# Substitutions in an antibody Fv against a CtsR family regulator

The starting design is an antibody Fv, a heavy and a light variable domain, set against a helical surface of a CtsR family transcriptional regulator from an Oscillospiraceae bacterium.

Target sequence: MLNDCGGTLEIKRNDLAKKLGCVPSQINYVVASRFTPERGYLIESRRGGGGYIRIVRREIDADGIVEAAFAAVGDSLTETAMRSTLDTLYAADLITSREKKYIRSCLSASALSALPREMQDAARAAAFRGFLLALMK

Starting design: VH: EVQLQQSGAELVRAGSSVKMSCKASGYTFTNSMMNWVKQRPGQGLEWIGYIIPGDGIIKYNEKFKGKTTLTVDKSSSTAYMQLRSLTSEDSAVYFCARGNLKDFQLLLDYWGQGTTLTVSS VL: DIQMTQTTSSLSASLGDRVTISCRASQDIRGFLNWYQQKPDGTVSLLIYYASKLHSGVPSRFSGSGSGTDYSLTISNLEQEDIATYFCQQYLRVPWTFGGGTKLEIK

Predicted starting complex, target first:
Amino acid sequence: MLNDCGGTLEIKRNDLAKKLGCVPSQINYVVASRFTPERGYLIESRRGGGGYIRIVRREIDADGIVEAAFAAVGDSLTETAMRSTLDTLYAADLITSREKKYIRSCLSASALSALPREMQDAARAAAFRGFLLALMK
Amino acid sequence: EVQLQQSGAELVRAGSSVKMSCKASGYTFTNSMMNWVKQRPGQGLEWIGYIIPGDGIIKYNEKFKGKTTLTVDKSSSTAYMQLRSLTSEDSAVYFCARGNLKDFQLLLDYWGQGTTLTVSS
Amino acid sequence: DIQMTQTTSSLSASLGDRVTISCRASQDIRGFLNWYQQKPDGTVSLLIYYASKLHSGVPSRFSGSGSGTDYSLTISNLEQEDIATYFCQQYLRVPWTFGGGTKLEIK
């Protein structure tokens, strides 16, 4: 199923429970047991038990876009360029929605407002390169 | 203006090695990836791998692992590809091509003129 | 690996024609596709990136479209300089892969 969807599956909890042969109340345990981080999976779900589950197979060897982005980030990175780069990485399933959210928040203009304005883009570039390097191992 | 200038045609014997070059100008050599692409007559294009000069990051197409070695000389802005244990299957035109991000998408925007390799028995 | 298929290896058309070149991916590549032109002298140039975006300096008679597994390059008002071989290329997953090429000839 994941291979047919390009490595990402979004499905209602009830529908997935039917496919896995369990009751909806068991779905978090069943999904967490089968789709572990050690097996290269990430699970994103809405809190409260209802709604959708998103299962993402992280592509450990599919990092060419990450490496290209790492090479292209110079000494200055605007918030807009950072956000757009994260959007491309997410669309390619190279990062999770949680990773995108955290990095975007941590490197936003408001997050960096304690720095002089002229230093913010340089700091964002340095930190973002660190994030990309961590994605490459 | 961006230019990728490749070394001249090579005629080599089977079993030997060859090293070809790609000299880059008109951009910051360390900030982009340098890709290598093989074209055999009637076979289309095959991606060999890339090297990122600033960081030394190298990625090979698994098909070419063990056959190829990618290196750079940052001081001369030159990328190199070495092919070893040559056979007739290695006879082809080899391109270098700059990998770059435009609108946050990966593309090969500038290509060298190609180096023709002929492997004789 | 993602396989890219251009089923038409050779295509003949008249000056002024509208020509469409097809490319199919073995799996959904989400628009992560580029088009390249190789002139008879061997020179390779980027035409289209991200399925539909026109590279700088490329004439507006070239356009790209498609999604999922099916993509196409359209050349409107065909000109003599458009004699070339056209390759699609996916960049969603390493190894980057190319279609087999479509050679365009003008009658």

Residues are numbered sequentially along each chain. Those marked heavy or light belong to the antibody. Nothing here is measured in a lab: the structures and the effect of each change all come from computer prediction.

The Fv covers two alanine-rich helical stretches of the target, G64 to A72 and T80 to A92. From CDR-H2, heavy Y50, I52, D55 and I57 line target G64, E67, F70 and A71. From CDR-H3, heavy L101 and L106 meet target A68, while heavy F104 lies along the second stretch. Light F32 spans both stretches, and light R30 forms a salt bridge with target D93.

## Heavy I52L

What happens when this CDR-H2 isoleucine becomes its isomer, leucine?

Result: The substitution is predicted to be tolerated, with no real change from the starting design, which stays in place.

Leucine rests against target E67 and A71 just as isoleucine does, although nearby heavy I57 loses touch with E67. The site seems to accept either branching pattern in a hydrophobic side chain of this size.

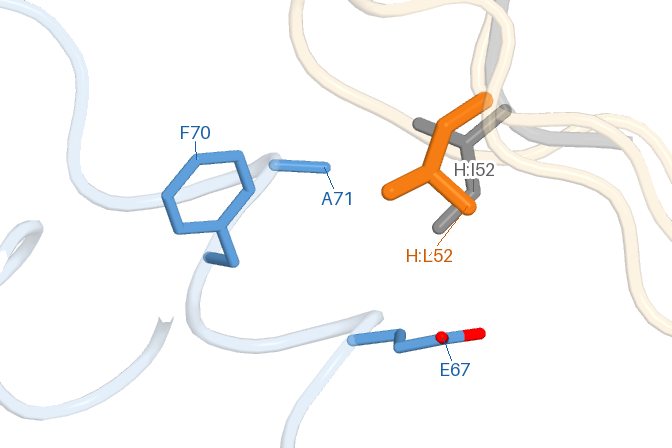
Heavy I52L beside target E67, F70 and A71, with the old side chain in gray, the new one in orange and target residues in blue. The close-ups each come from a single predicted structure, whose polar contacts are dashed; a bond that most other predictions lack is treated as absent in the text.

## Heavy F104Y

How does the design respond to a hydroxyl on this CDR-H3 ring?

Result: This mutant is predicted to be advantageous and becomes the best design so far.

Phenylalanine lies against target A81, S84 and T85, and its backbone hydrogen-bonds to T88. Tyrosine keeps all of this except the T85 contact, and heavy I57 comes away from target F70. These contacts do not explain the gain. A more polar ring may suit a patch containing serine and threonine, but no new hydrogen bond appears.

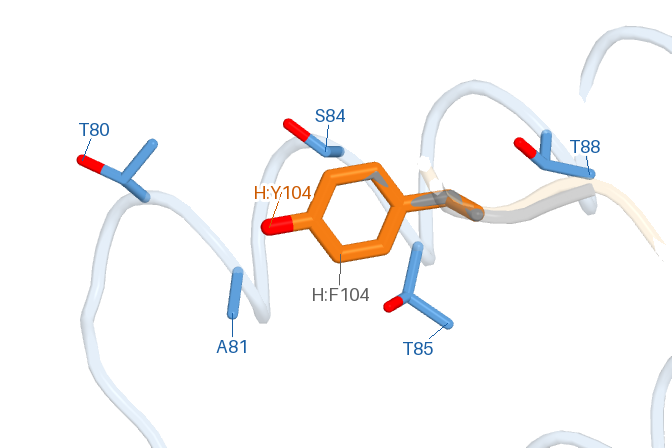
Heavy F104Y with target T80, A81, S84, T85 and T88.

## Light R93W

What follows from putting tryptophan in place of this CDR-L3 arginine?

Result: The prediction is that it is severely damaging, so the F104Y design stands.

In that design, light R93 touches target E59 and hydrogen-bonds to the backbone of target A92. With tryptophan, the complex cannot be modelled reliably. A flexible, positive side chain probably suits this acidic edge of the site better than a rigid ring.

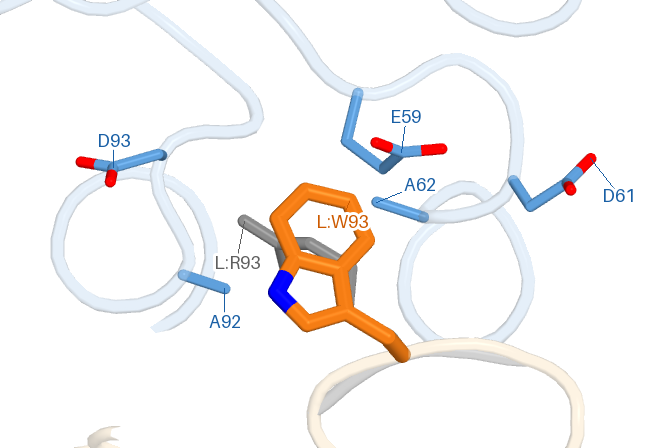
Light R93W, laid onto the earlier design's pose, with target E59, D61, A62, A92 and D93.

## Heavy Y50R

How does arginine compare with tyrosine at this CDR-H2 position?

Result: Arginine is predicted to be severely damaging and is not kept.

Heavy Y50 lies against target G64 and E67 and hydrogen-bonds to E67. The mutant has no dependable placement on the target. Although arginine could in principle pair with the glutamate, it may be a poor replacement for a flat ring fitting close to a glycine.

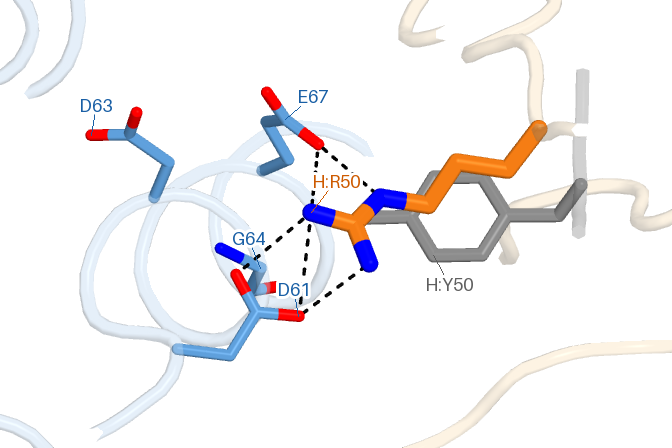
Heavy Y50R near target D61, D63, G64 and E67.

## Heavy L101V / light R93G

What do smaller residues in CDR-H3 and CDR-L3 do together?

Result: The pair is predicted to be severely damaging, and both are dropped.

Heavy L101 covers target A68 and A69, which the shorter valine may struggle to reach. Glycine removes the side chain that light R93 extends to target E59 and the backbone of A92. No trustworthy pose emerges, and the blame cannot be divided, though both mutants that replace light R93 fare badly.

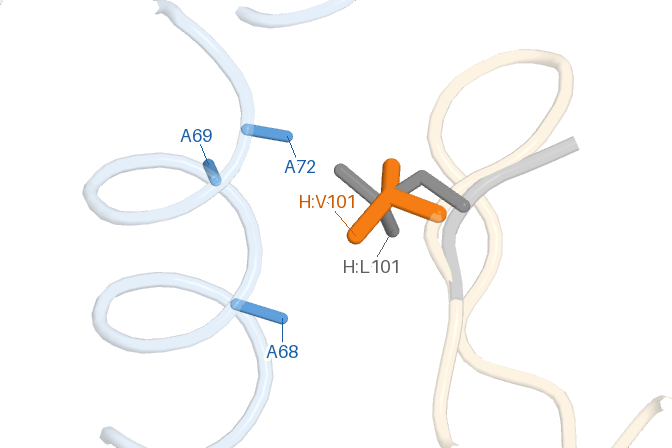
Heavy L101V, laid onto the earlier design's pose, with target A68, A69 and A72.

## Heavy I57T/Y104W

What is the effect of threonine in CDR-H2 combined with tryptophan in CDR-H3?

Result: Against the best design so far, this mutant is predicted to be severely damaging and is set aside.

Heavy I57 touches target E67, while heavy Y104 meets target A81, S84 and T88. The mutant's position is too uncertain to read new contacts. Threonine offers less hydrophobic surface and tryptophan may be too bulky, so either could be responsible.

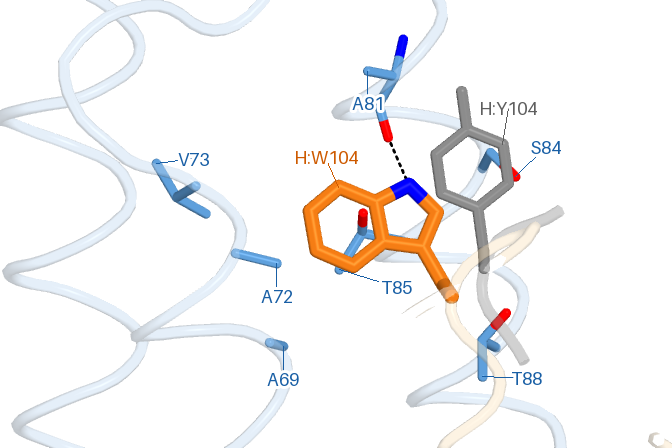
Heavy Y104W among target A69, A72, V73, A81, S84, T85 and T88.

## Heavy Y50N / light Y91M

What happens when two tyrosines become asparagine and methionine?

Result: A severely damaging effect is predicted, and both tyrosines stay.

Heavy Y50 engages target G64 and E67, and light Y91, in CDR-L3, leans on target I65. Neither replacement holds a consistent contact. The Fv shifts, and heavy I57 leaves target E67. The rings may help seat the antibody on this helix, but this pair cannot show which matters more.

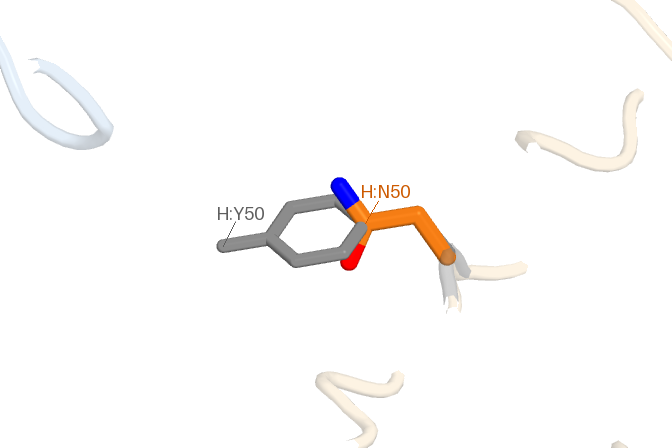
Heavy Y50N, with the old binder laid onto the new pose and no target residue close enough to draw.

## Heavy N31S

How does serine compare with asparagine in CDR-H1?

Result: Serine is predicted to be tolerated, making no appreciable difference, and is not carried forward.

Both residues only graze target A71 and A72, so this rim position probably contributes little. Heavy I57 regains its contact with target F70, without evident benefit.

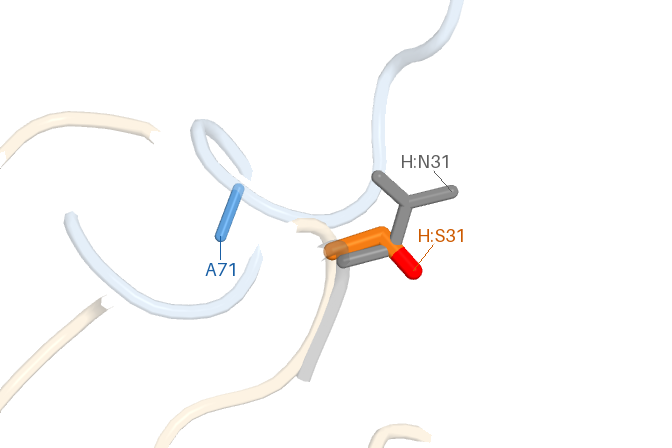
Heavy N31S beside target A71.

## Light F32L

What happens when this CDR-L1 residue goes from aromatic to aliphatic?

Result: Leucine is predicted to be severely damaging, so phenylalanine remains.

Light F32 bridges the two helical stretches, touching target I65, T88, A91 and A92. With leucine, no reliable complex is found. Hydrophobicity alone seems insufficient, perhaps because it takes a broad ring to cover this patch.

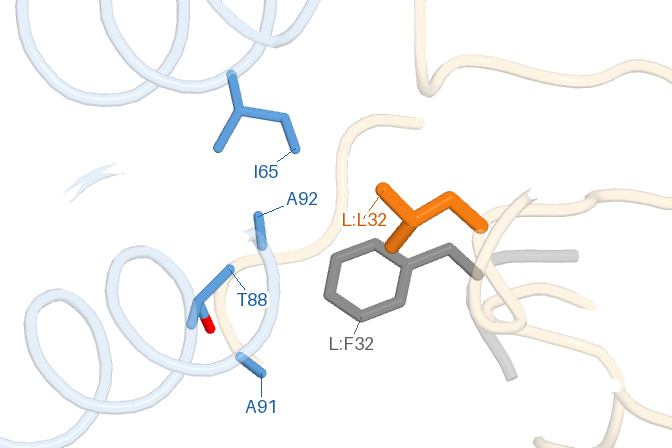
Light F32L with target I65, T88, A91 and A92.

## Light Y91S

What does serine do in place of this CDR-L3 tyrosine?

Result: The substitution is predicted to be severely damaging and is discarded.

Tyrosine presses against target I65, whereas serine hardly reaches it. New contacts from heavy I57 to target I60 and from light R30 to target D93 do not compensate. The ring therefore seems important in its own right, probably as cover for the hydrophobic I65.

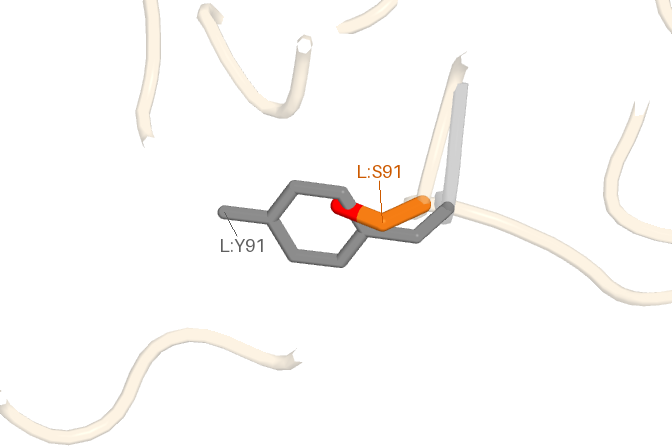
Light Y91S, with the old binder laid onto the new pose and no target residue close enough to draw.

## Heavy L101F/L106V

How does the design fare when one CDR-H3 leucine grows and another shrinks?

Result: Together they are predicted to be advantageous, and the best design so far now carries both alongside F104Y.

Heavy F101 keeps leucine's contacts with target A68 and A69 and extends to A72 and T85. Heavy V106 keeps target A68 and adds I65, while heavy I57 returns to target F70. Small alanines plausibly leave room for a ring, and valine may ease the fit beside it. Neither substitution is tested alone, so the credit belongs to the pair.

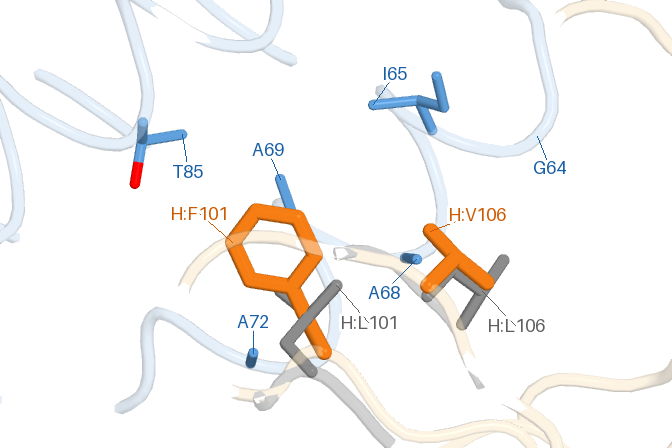
Heavy L101F/L106V with target G64, I65, A68, A69, A72 and T85.

## Heavy Y50I

What is the effect of isoleucine at this CDR-H2 position?

Result: Compared with the new best design, it is predicted to be damaging and is not adopted.

Isoleucine still touches target E67 but lacks tyrosine's hydrogen bond and its contact with G64. Heavy I57 also leaves E67, and heavy K59 loses a salt bridge to it, while light V94 gains a contact with target D63. Taken with the arginine and asparagine mutants, this suggests that the site wants a ring and a hydrogen-bonding group together.

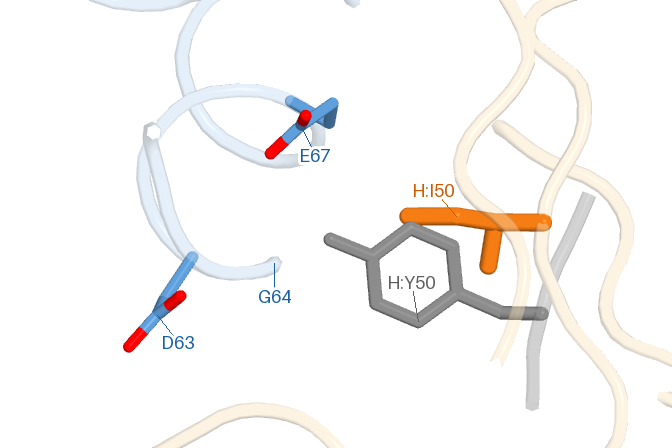
Heavy Y50I near target D63, G64 and E67.

## Heavy K59V

What happens when this CDR-H2 lysine becomes valine?

Result: The prediction marks valine as damaging, and lysine is retained.

Heavy K59 forms a salt bridge with target E67 and hydrogen-bonds to the backbone of A62. Valine can do neither and simply rests on A62. Heavy I57 leaves target E67, and added contacts from light R30 to target D93 and light V94 to target D63 do not make up the loss. A long, positive side chain appears to suit this acidic region.

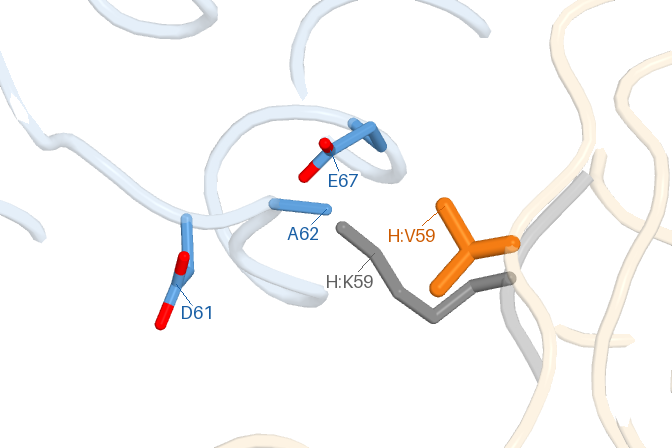
Heavy K59V with target D61, A62 and E67.

## Heavy Y104I

How does isoleucine compare with tyrosine at this CDR-H3 position?

Result: This mutant is predicted to be severely damaging, leaving the best design so far unchanged.

Isoleucine touches target T85 and T88, giving up A81, S84 and the backbone hydrogen bond to T88. Heavy M33 also loses target E67, and heavy V106 loses target A68. A short, branched side chain may both lack the ring's reach and disturb the loop.

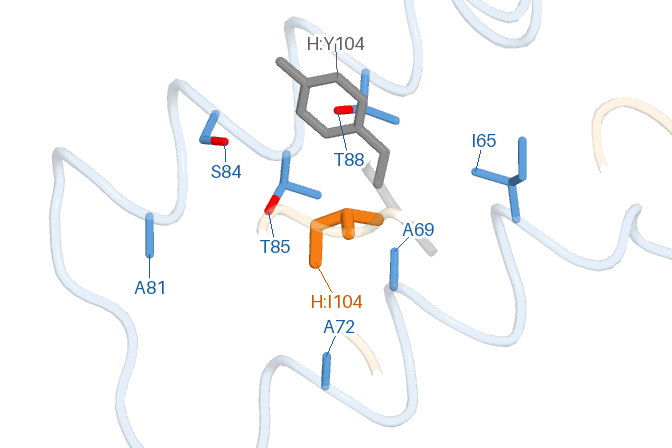
Heavy Y104I with target I65, A69, A72, A81, S84, T85 and T88.

## The final design

The best design overall carries heavy L101F/F104Y/L106V, all in CDR-H3. Together these are predicted to be strongly advantageous over the start, and the interface is modelled with confidence.

Final design: VH: EVQLQQSGAELVRAGSSVKMSCKASGYTFTNSMMNWVKQRPGQGLEWIGYIIPGDGIIKYNEKFKGKTTLTVDKSSSTAYMQLRSLTSEDSAVYFCARGNFKDYQVLLDYWGQGTTLTVSS VL: DIQMTQTTSSLSASLGDRVTISCRASQDIRGFLNWYQQKPDGTVSLLIYYASKLHSGVPSRFSGSGSGTDYSLTISNLEQEDIATYFCQQYLRVPWTFGGGTKLEIK

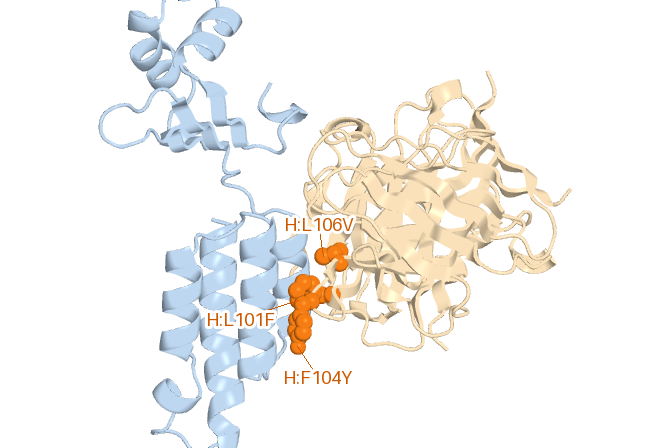
The final complex, with the target in pale blue, the binder in pale orange and the side chains that differ from the start as orange spheres.

## What this target wants

The predictions favor aromatic rings over the target's small side chains and around its I65. Heavy Y104 suits target A81 and S84, light F32 bridges target I65 and the T88 to A92 patch, and light Y91 adds cover on I65. Heavy F101, paired with the smaller V106, spreads across the alanines from target A68 to A72.

At the acidic margins, they favor polar partners: heavy Y50 and K59 for target E67, and light R93 near target E59 and the backbone of A92. Light R30 keeps its salt bridge to target D93, though it is never varied.

Conservative changes at heavy 31 and 52 look tolerated. The predictions argue against removing the rings at heavy 50 and 104 or light 32 and 91, and against giving up the positive side chains at heavy 59 and light 93.